# Designing a minibinder for a head-tail connector protein

The target is the head-tail connector protein from Carnobacterium maltaromaticum.

Target sequence: MGEKDLERIKNYVKVDHDFDDDLLQEQYELAEQEIIDSVDRKADINEMREIKQFNYAALILTKHFYDNRGVVSSQNMLKISHSYATLVQKIRGLWYVDH

Starting binder: SEEVEKKAKKIFRKLAKIYGIPYSENLAKLLMLMVKHGIKNGASPEDIKKSIKNFFRFFANVDFEDEDDEDEDEEWEEIYELFDKLIKLLAQ

Predicted starting complex, target first:
């Protein structure tokens, strides 16, 4: 993952230090793979990254796990879970049009 | 260690089955990262257990407004025992 991608992730998650860079990178990469496995396990990640909703879902999932890294608020959890589920369904729809 | 990771994935599989979500190695690794980070940064076991519970509720799409009923259910006792085992395992 490139330096530009990490900066984008950190801006979305609102992290202004470097101490958790390795954690954020690993969380984002696992989030991407989880979305791919939920849509089409055989999908090419480079094609999936062209879908704006995929990139946004990866950010949402990364922010959720980073914000809840051993301290968690239950507020808005159902709303975030619903937003993620909705994005996955949208990604499936877009993906199946071309595959 | 590889043995610790294997045991942690086994616990994750049991929890995933209880919560009714399919096993995902990606999710197992994400959970392990979250718990290890909490331990490293001195989070209390109680806070880490809340994080684990919310992890599974997120993917199960389960409303967690029923916190008062959790302590009265024997199924929750098994779940909290598995949480405790996971935390102790990853604290090594």
């Amino acid at each position: 993952m490139g330096e530009k991608d990490l900066e984008r992730i950190k801006n979305y998650v609102k992290v202004d230090h470097d101490f958790d860079d390795d954690l954020l990178q690993e969380q984002y990469e696992l989030a991407e793979q989880e979305i791919i496995d939920s849509v089409d396990r055989k999908a090419d990640i480079n094609e999936m990254r062209e879908i704006k909703q995929f990139n946004y879902a990866a950010l949402i999932l990364t922010k959720h796990f980073y914000d809840n890294r051993g301290v968690v608020s239950s507020q808005n959890m159902l709303k975030i879970s619903h937003s993620y589920a909705t994005l996955v369904q949208k990604i499936r729809g877009l993906w199946y049009v071309d595959h | 260690s590889e043995e610790v990771e294997k045991k942690a994935k086994k616990i994750f599989r049991k929890l995933a089955k209880i919560y009714g979500i399919p096993y995902s190695e990606n999710l197992a690794k994400l959970l392990m990262l979250m718990v290890k980070h909490g331990i490293k940064n001195g989070a209390s076991p109680e806070d880490i257990k809340k994080s684990i519970k919310n992890f599974f509720r997120f993917f199960a799409n389960v409303d967690f407004e029923d916190e008062d009923d959790e302590d009265e259910d024997e199924e929750w006792e098994e779940i909290y025992e598995l949480f405790d085992k996971l935390i102790k395992l990853l604290a090594q």

All structures and binding effects here are computed estimates, untested by experiment.

## Variant 1

How do the binder swaps H37W, G38Q and D66P rate against the incumbent, the best design so far: helpful, harmful or neutral?

Prediction: Harmful. On helix 2, W37 keeps histidine's hydrogen bond to target D20 but loses the one to the target R69 backbone, perhaps because tryptophan is bulkier and has only one ring nitrogen. Q38 bonds to the target N68 backbone, while loop residue 66 makes no steady contact.

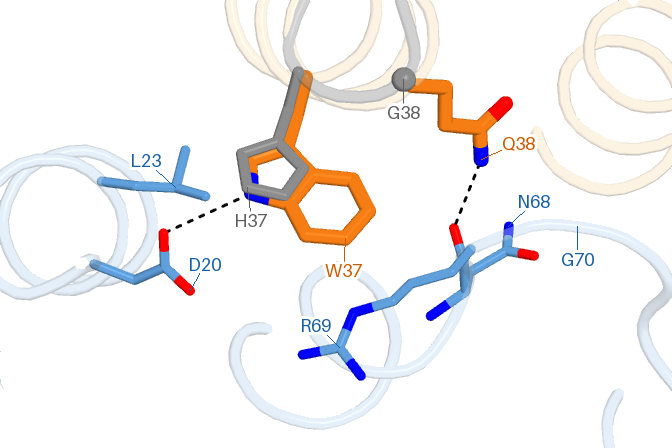
H37W and G38Q near target D20, N68 and R69, with old side chains gray, new ones orange and target residues blue. Only one of the repeated predictions is pictured each time, with dashes for its possible hydrogen bonds; the text follows the consensus of the predictions, so the two can differ.

## Variant 2

How would you describe the impact of R13I, M34L and F55H on binding?

Prediction: Negligible, most likely. L34 on helix 2 still rests against target N68 but lets go of R69. On helix 3, histidine meets target F65 as phenylalanine did, suggesting that either ring serves. Position 13 lies off the interface, and the incumbent stays.

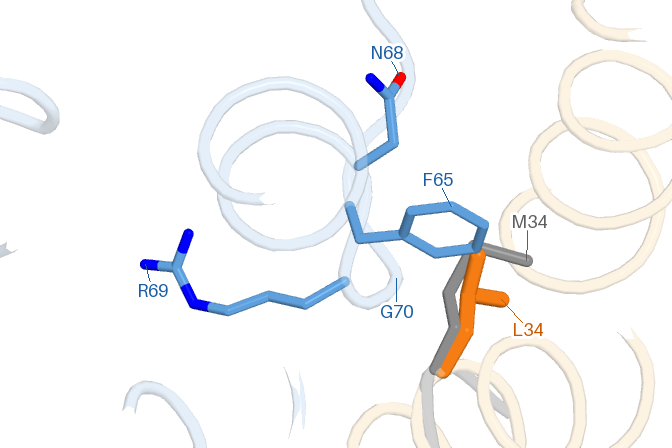
M34L beside target N68 and R69.

## Variant 3

Claim: G38Q with E81K improves on the incumbent. Agree or disagree?

Prediction: Agree; this becomes the incumbent. Glycine only grazes the target, whereas glutamine's amide reaches the target N68 backbone for a hydrogen bond. Binder H37 shifts its packing from target R69 to Y66. The new bond is a plausible cause, though K81, away from the interface on helix 5, may contribute.

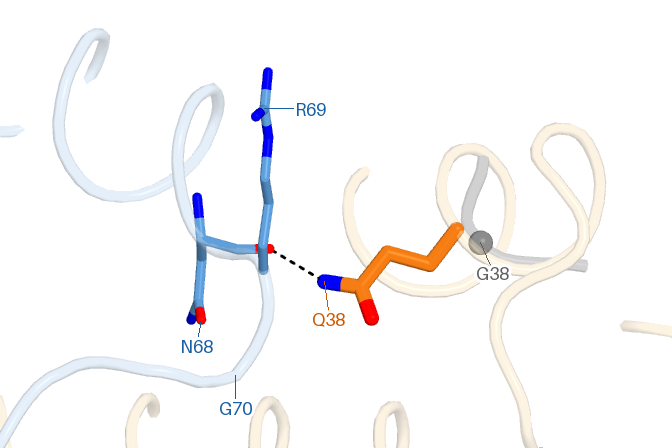
G38Q beside target N68, R69 and G70.

## Variant 4

Is the N26D, L30F, E65Y variant better than, worse than or the same as the incumbent?

Prediction: Far worse, with no reliable placement on the target. On helix 2, N26 hydrogen-bonds to target D37 and the Q33 backbone; aspartate cannot donate those bonds and puts negative charge beside acids. Phenylalanine may also crowd the spot where binder L30 meets target Q27 and L30. Loop residue E65 has no steady contact to lose.

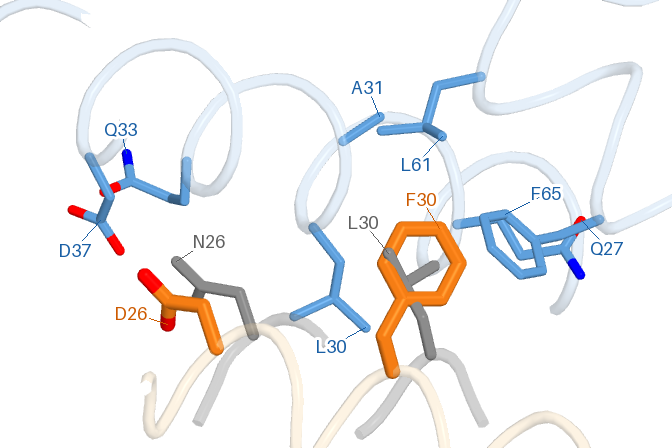
L30F and N26D near target Q27, L30, Q33 and D37.

## Variant 5

Does S24Q with L27V help or hurt?

Prediction: It hurts greatly, leaving the binding mode uncertain. Both original residues engage target E34: loop residue S24 by a hydrogen bond, and L27 on helix 2 by packing. Glutamine may be too long for the first job, and valine too short for the second.

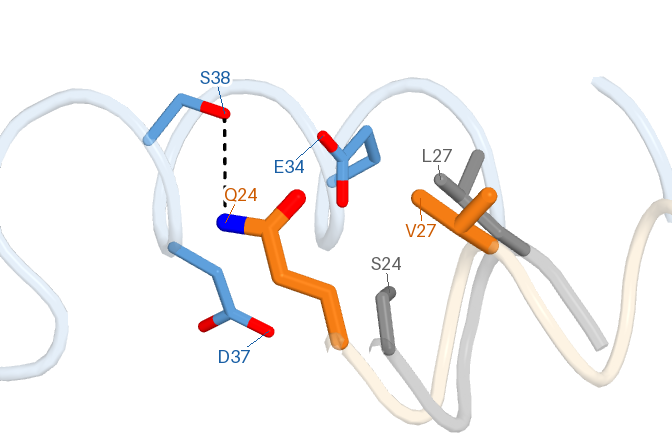
S24Q and L27V near target E34 and D37.

## Variant 6

How do N26E, R57K and F59L rate: helpful, harmful or neutral?

Prediction: Very harmful; no convincing complex emerges. Glutamate again brings an acid toward target E34 and D37. On helix 3, the swaps also replace R57, which leans on target M77, and the F59 ring, which covers target L61 and F65. The blame cannot be divided.

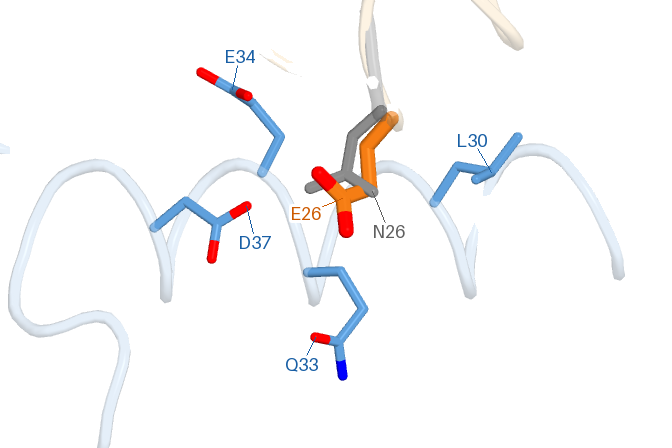
N26E facing target Q33, E34 and D37.

## Variant 7

What impact do M34N and N61E have on binding?

Prediction: Negative, most likely. Where methionine brushes target F65, N34 bonds to that residue's backbone and to target Q27. In the loop after helix 3, E61 forfeits asparagine's hydrogen bond to target S81. New polar bonds may not repay the cost of stripping water from an amide beside a hydrophobic ring.

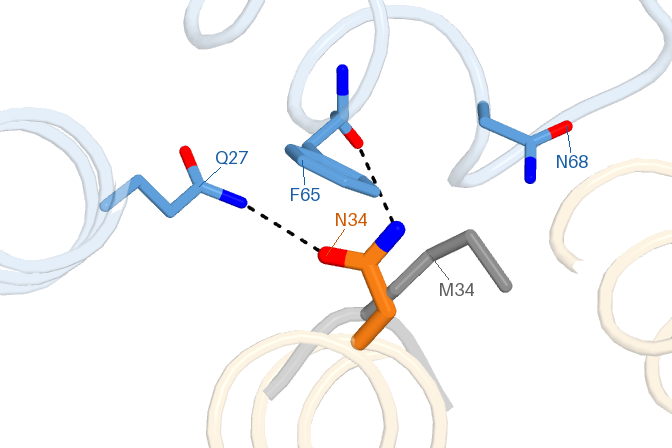
M34N near target Q27 and F65.

## Variant 8

Claim: A28L, R57K and N61E together beat the incumbent. Agree or disagree?

Prediction: Disagree; it is about equal, so the incumbent stays. K57 releases target M77, E61 again loses target S81 as a bonding partner, and position 28 stays clear of the target. Binder S51 gains hydrogen bonds with target N68, perhaps compensating. Since N61E is tolerated here, M34N looks the likelier liability in variant 7.

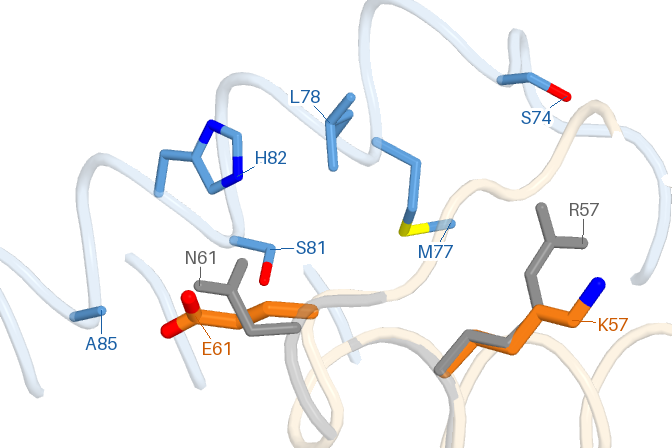
N61E and R57K near target M77, L78 and S81.

## Variant 9

Is the N26R, M34W, R57Y variant better, worse or the same?

Prediction: Far worse. R26 forms a salt bridge with target D37 but gives up the bond to the Q33 backbone. W34 spreads over target H64, F65 and N68, while Y57 leaves target M77 and skims S81. Complementary charge and extra packing do not rescue this variant, possibly because the larger side chains fit poorly.

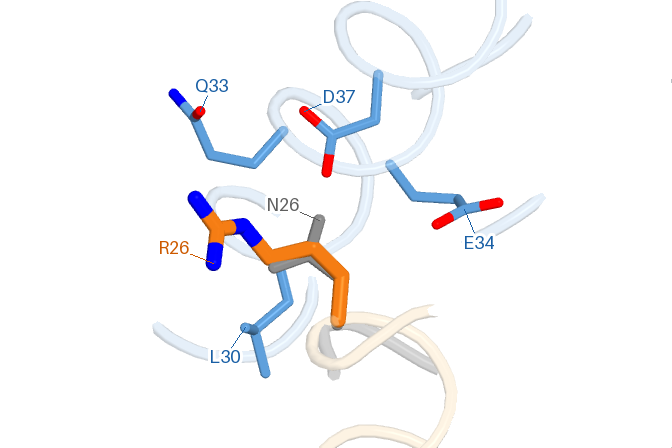
N26R facing target Q33, E34 and D37.

## Variant 10

Do L33F, N54V and F58E help or hurt?

Prediction: They hurt badly, and the binder finds no dependable position. F58 on helix 3 nestles among target L61, H64, F65, M77, I80, S81 and Y84, so a charge in this largely hydrophobic pocket is the leading suspect. The other swaps alter L33, which lies against target L23, E26 and Q27, and N54, only lightly engaged.

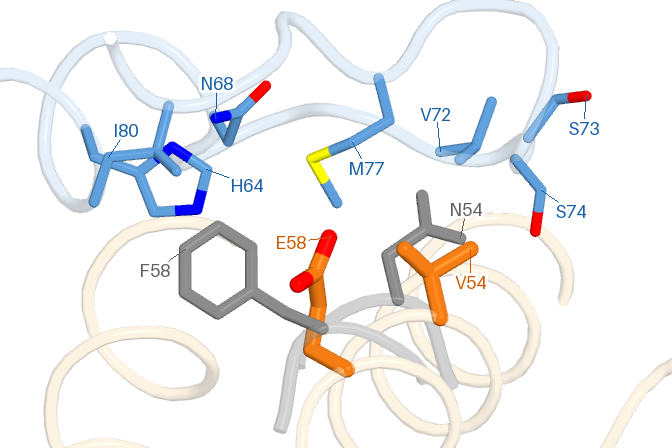
F58E and N54V near target H64, V72, M77 and I80.

## Variant 11

How does M34T with N61K rate: helpful, harmful or neutral?

Prediction: Harmful. T34 makes only glancing contact with target Q27 and F65, and K61 trades the bond to target S81 for packing on H82. Binder S51 again bonds with target N68, without saving the variant. As in variant 7, a small polar residue may suit position 34 poorly.

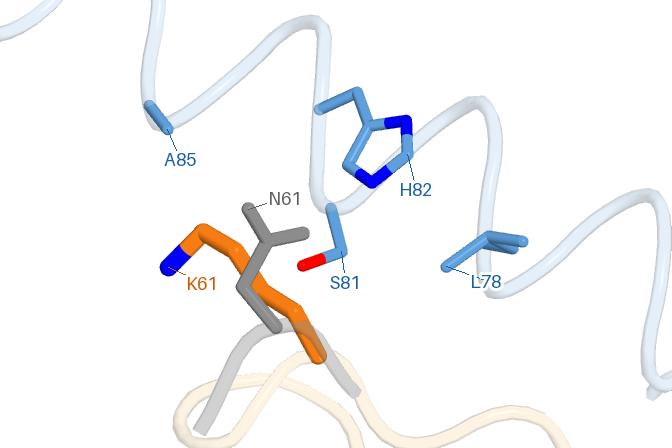
N61K near target S81 and H82.

## Variant 12

How would you describe the impact of F55L, D63N and K88A?

Prediction: Positive, most likely, and all three carry forward. L55 touches target H64 as well as F65. Binder L27 also reaches target F65, and S51 bonds to the target N68 backbone. Neither loop residue N63 nor A88 on helix 5 makes steady contact, so closer seating around leucine is an appealing but unproven explanation.

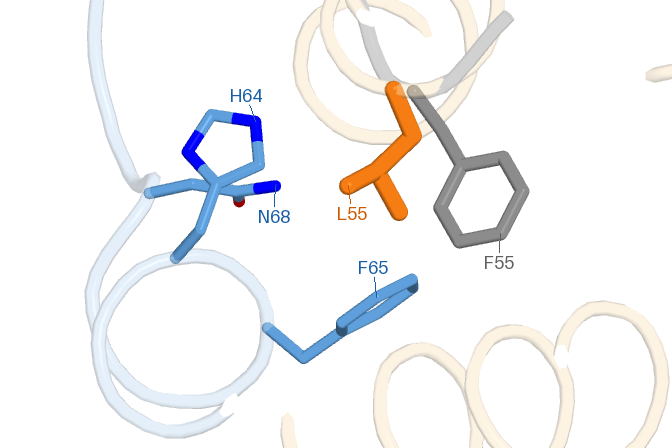
F55L beside target H64 and F65.

## Variant 13

Claim: I11V with H37W outdoes the incumbent. Agree or disagree?

Prediction: Disagree; it is far worse. W37 keeps target L23 and gains R69, but loses Y66 and the hydrogen bond to D20. Binder F58 also slips off target L61. Both variants containing W37 fall behind, suggesting excess bulk, although V11 could disturb helix 1 without touching the target.

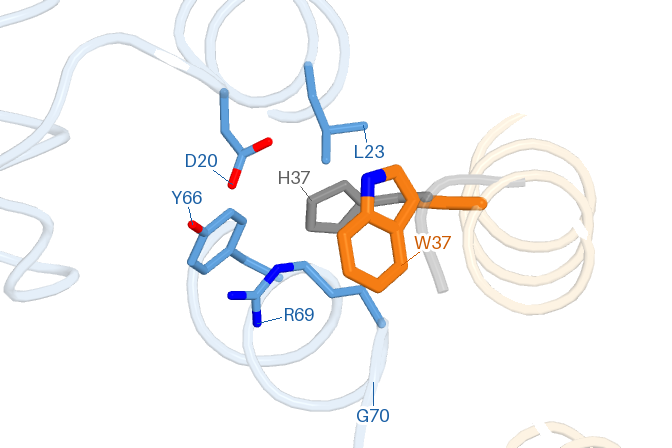
H37W near target D20, L23, Y66 and R69.

## Variant 14

Is the M34L, L55H, R57K variant better, worse or the same?

Prediction: Better, making it the incumbent. L34 moves from target F65 to N68 and R69, and binder Q38 gains packing and a backbone hydrogen bond at target R69. H55 keeps target F65, K57 grazes M77, and binder H37 loses target D20. L34 and H55 come out neutral in variant 2, so their value may depend on companions such as Q38.

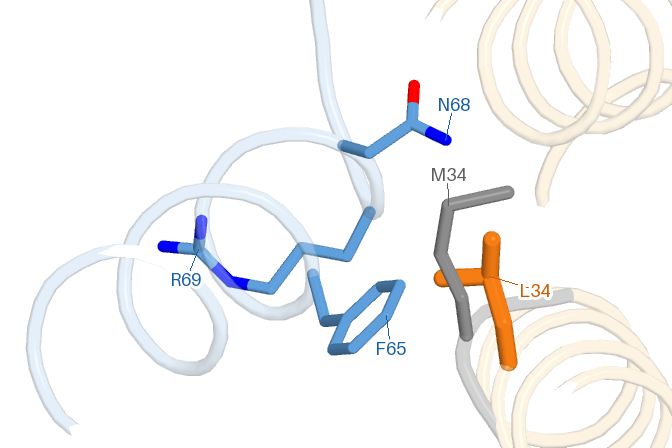
M34L beside target F65, N68 and R69.

## Variant 15

Do S24N, F59V and F64L help or hurt?

Prediction: They hurt greatly. V59 no longer reaches target L61 and F65, L64 in the loop loses target M77 and L78, and N24 drops the hydrogen bond to target E34. Binder S51 also loses its bonds with target N68. Shrinking both aromatic side chains probably uncovers hydrophobic surface, which new contacts elsewhere fail to offset.

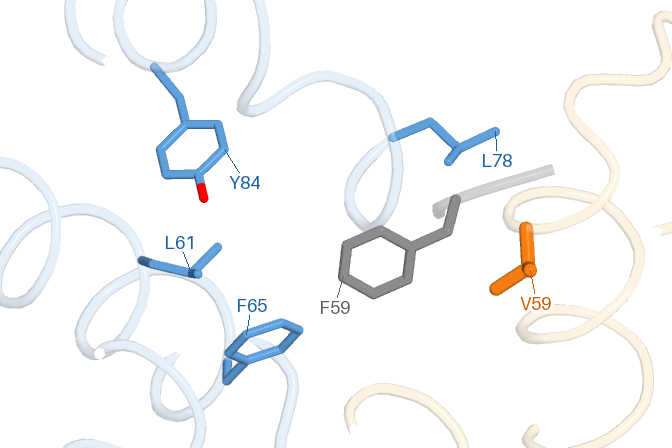
F59V near target L61 and F65.

## Variant 16

How does N26D with S51A rate: helpful, harmful or neutral?

Prediction: Very harmful, with no trustworthy docked arrangement. Aspartate again faces target E34 and D37. On helix 3, alanine removes the hydroxyl with which S51 can bond to the target N68 backbone. Either change could matter.

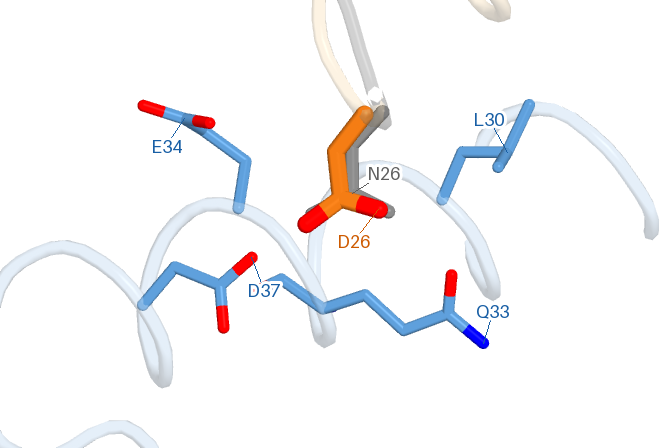
N26D facing target Q33, E34 and D37.

## What does this target want?

The best design is variant 14, predicted to bind far better than the start through a confidently modeled interface. It carries M34L, G38Q, F55H, R57K, D63N, E81K and K88A.

Final binder: SEEVEKKAKKIFRKLAKIYGIPYSENLAKLLMLLVKHQIKNGASPEDIKKSIKNHFKFFANVNFEDEDDEDEDEEWEEIYKLFDKLIALLAQ

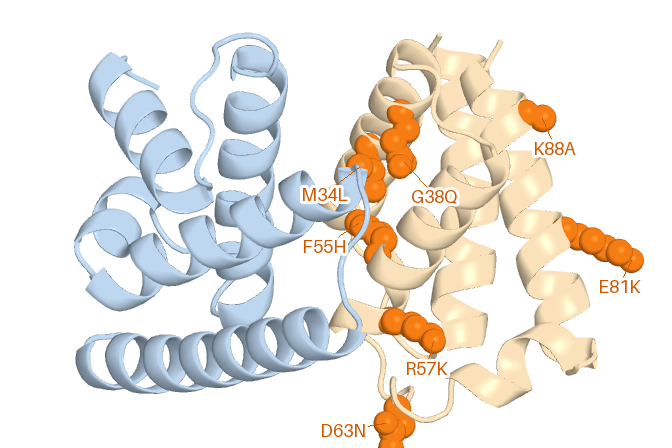
The final complex, with the target pale blue, the binder pale orange and side chains changed from the start as orange spheres.

Because swaps come in groups, single-position lessons remain inferences. The predictions favor an aromatic core: binder F58 in the pocket lined by target L61, H64, M77, I80 and Y84, binder F59 over target L61 and F65, and binder F64 against target M77 and L78. Binder leucines 27, 30, 33 and 34 extend the packing, and position 55 accepts histidine, leucine or phenylalanine against target F65.

Around that core, they favor uncharged polar groups: binder S24 and N26 at target E34 and D37, and binder Q38 and S51 along the backbone of target N68 and R69. They disfavor a charge of either sign at binder 26, an acid at 58, smaller side chains at 59 and 64, tryptophan at 37, and small polar residues or tryptophan at 34.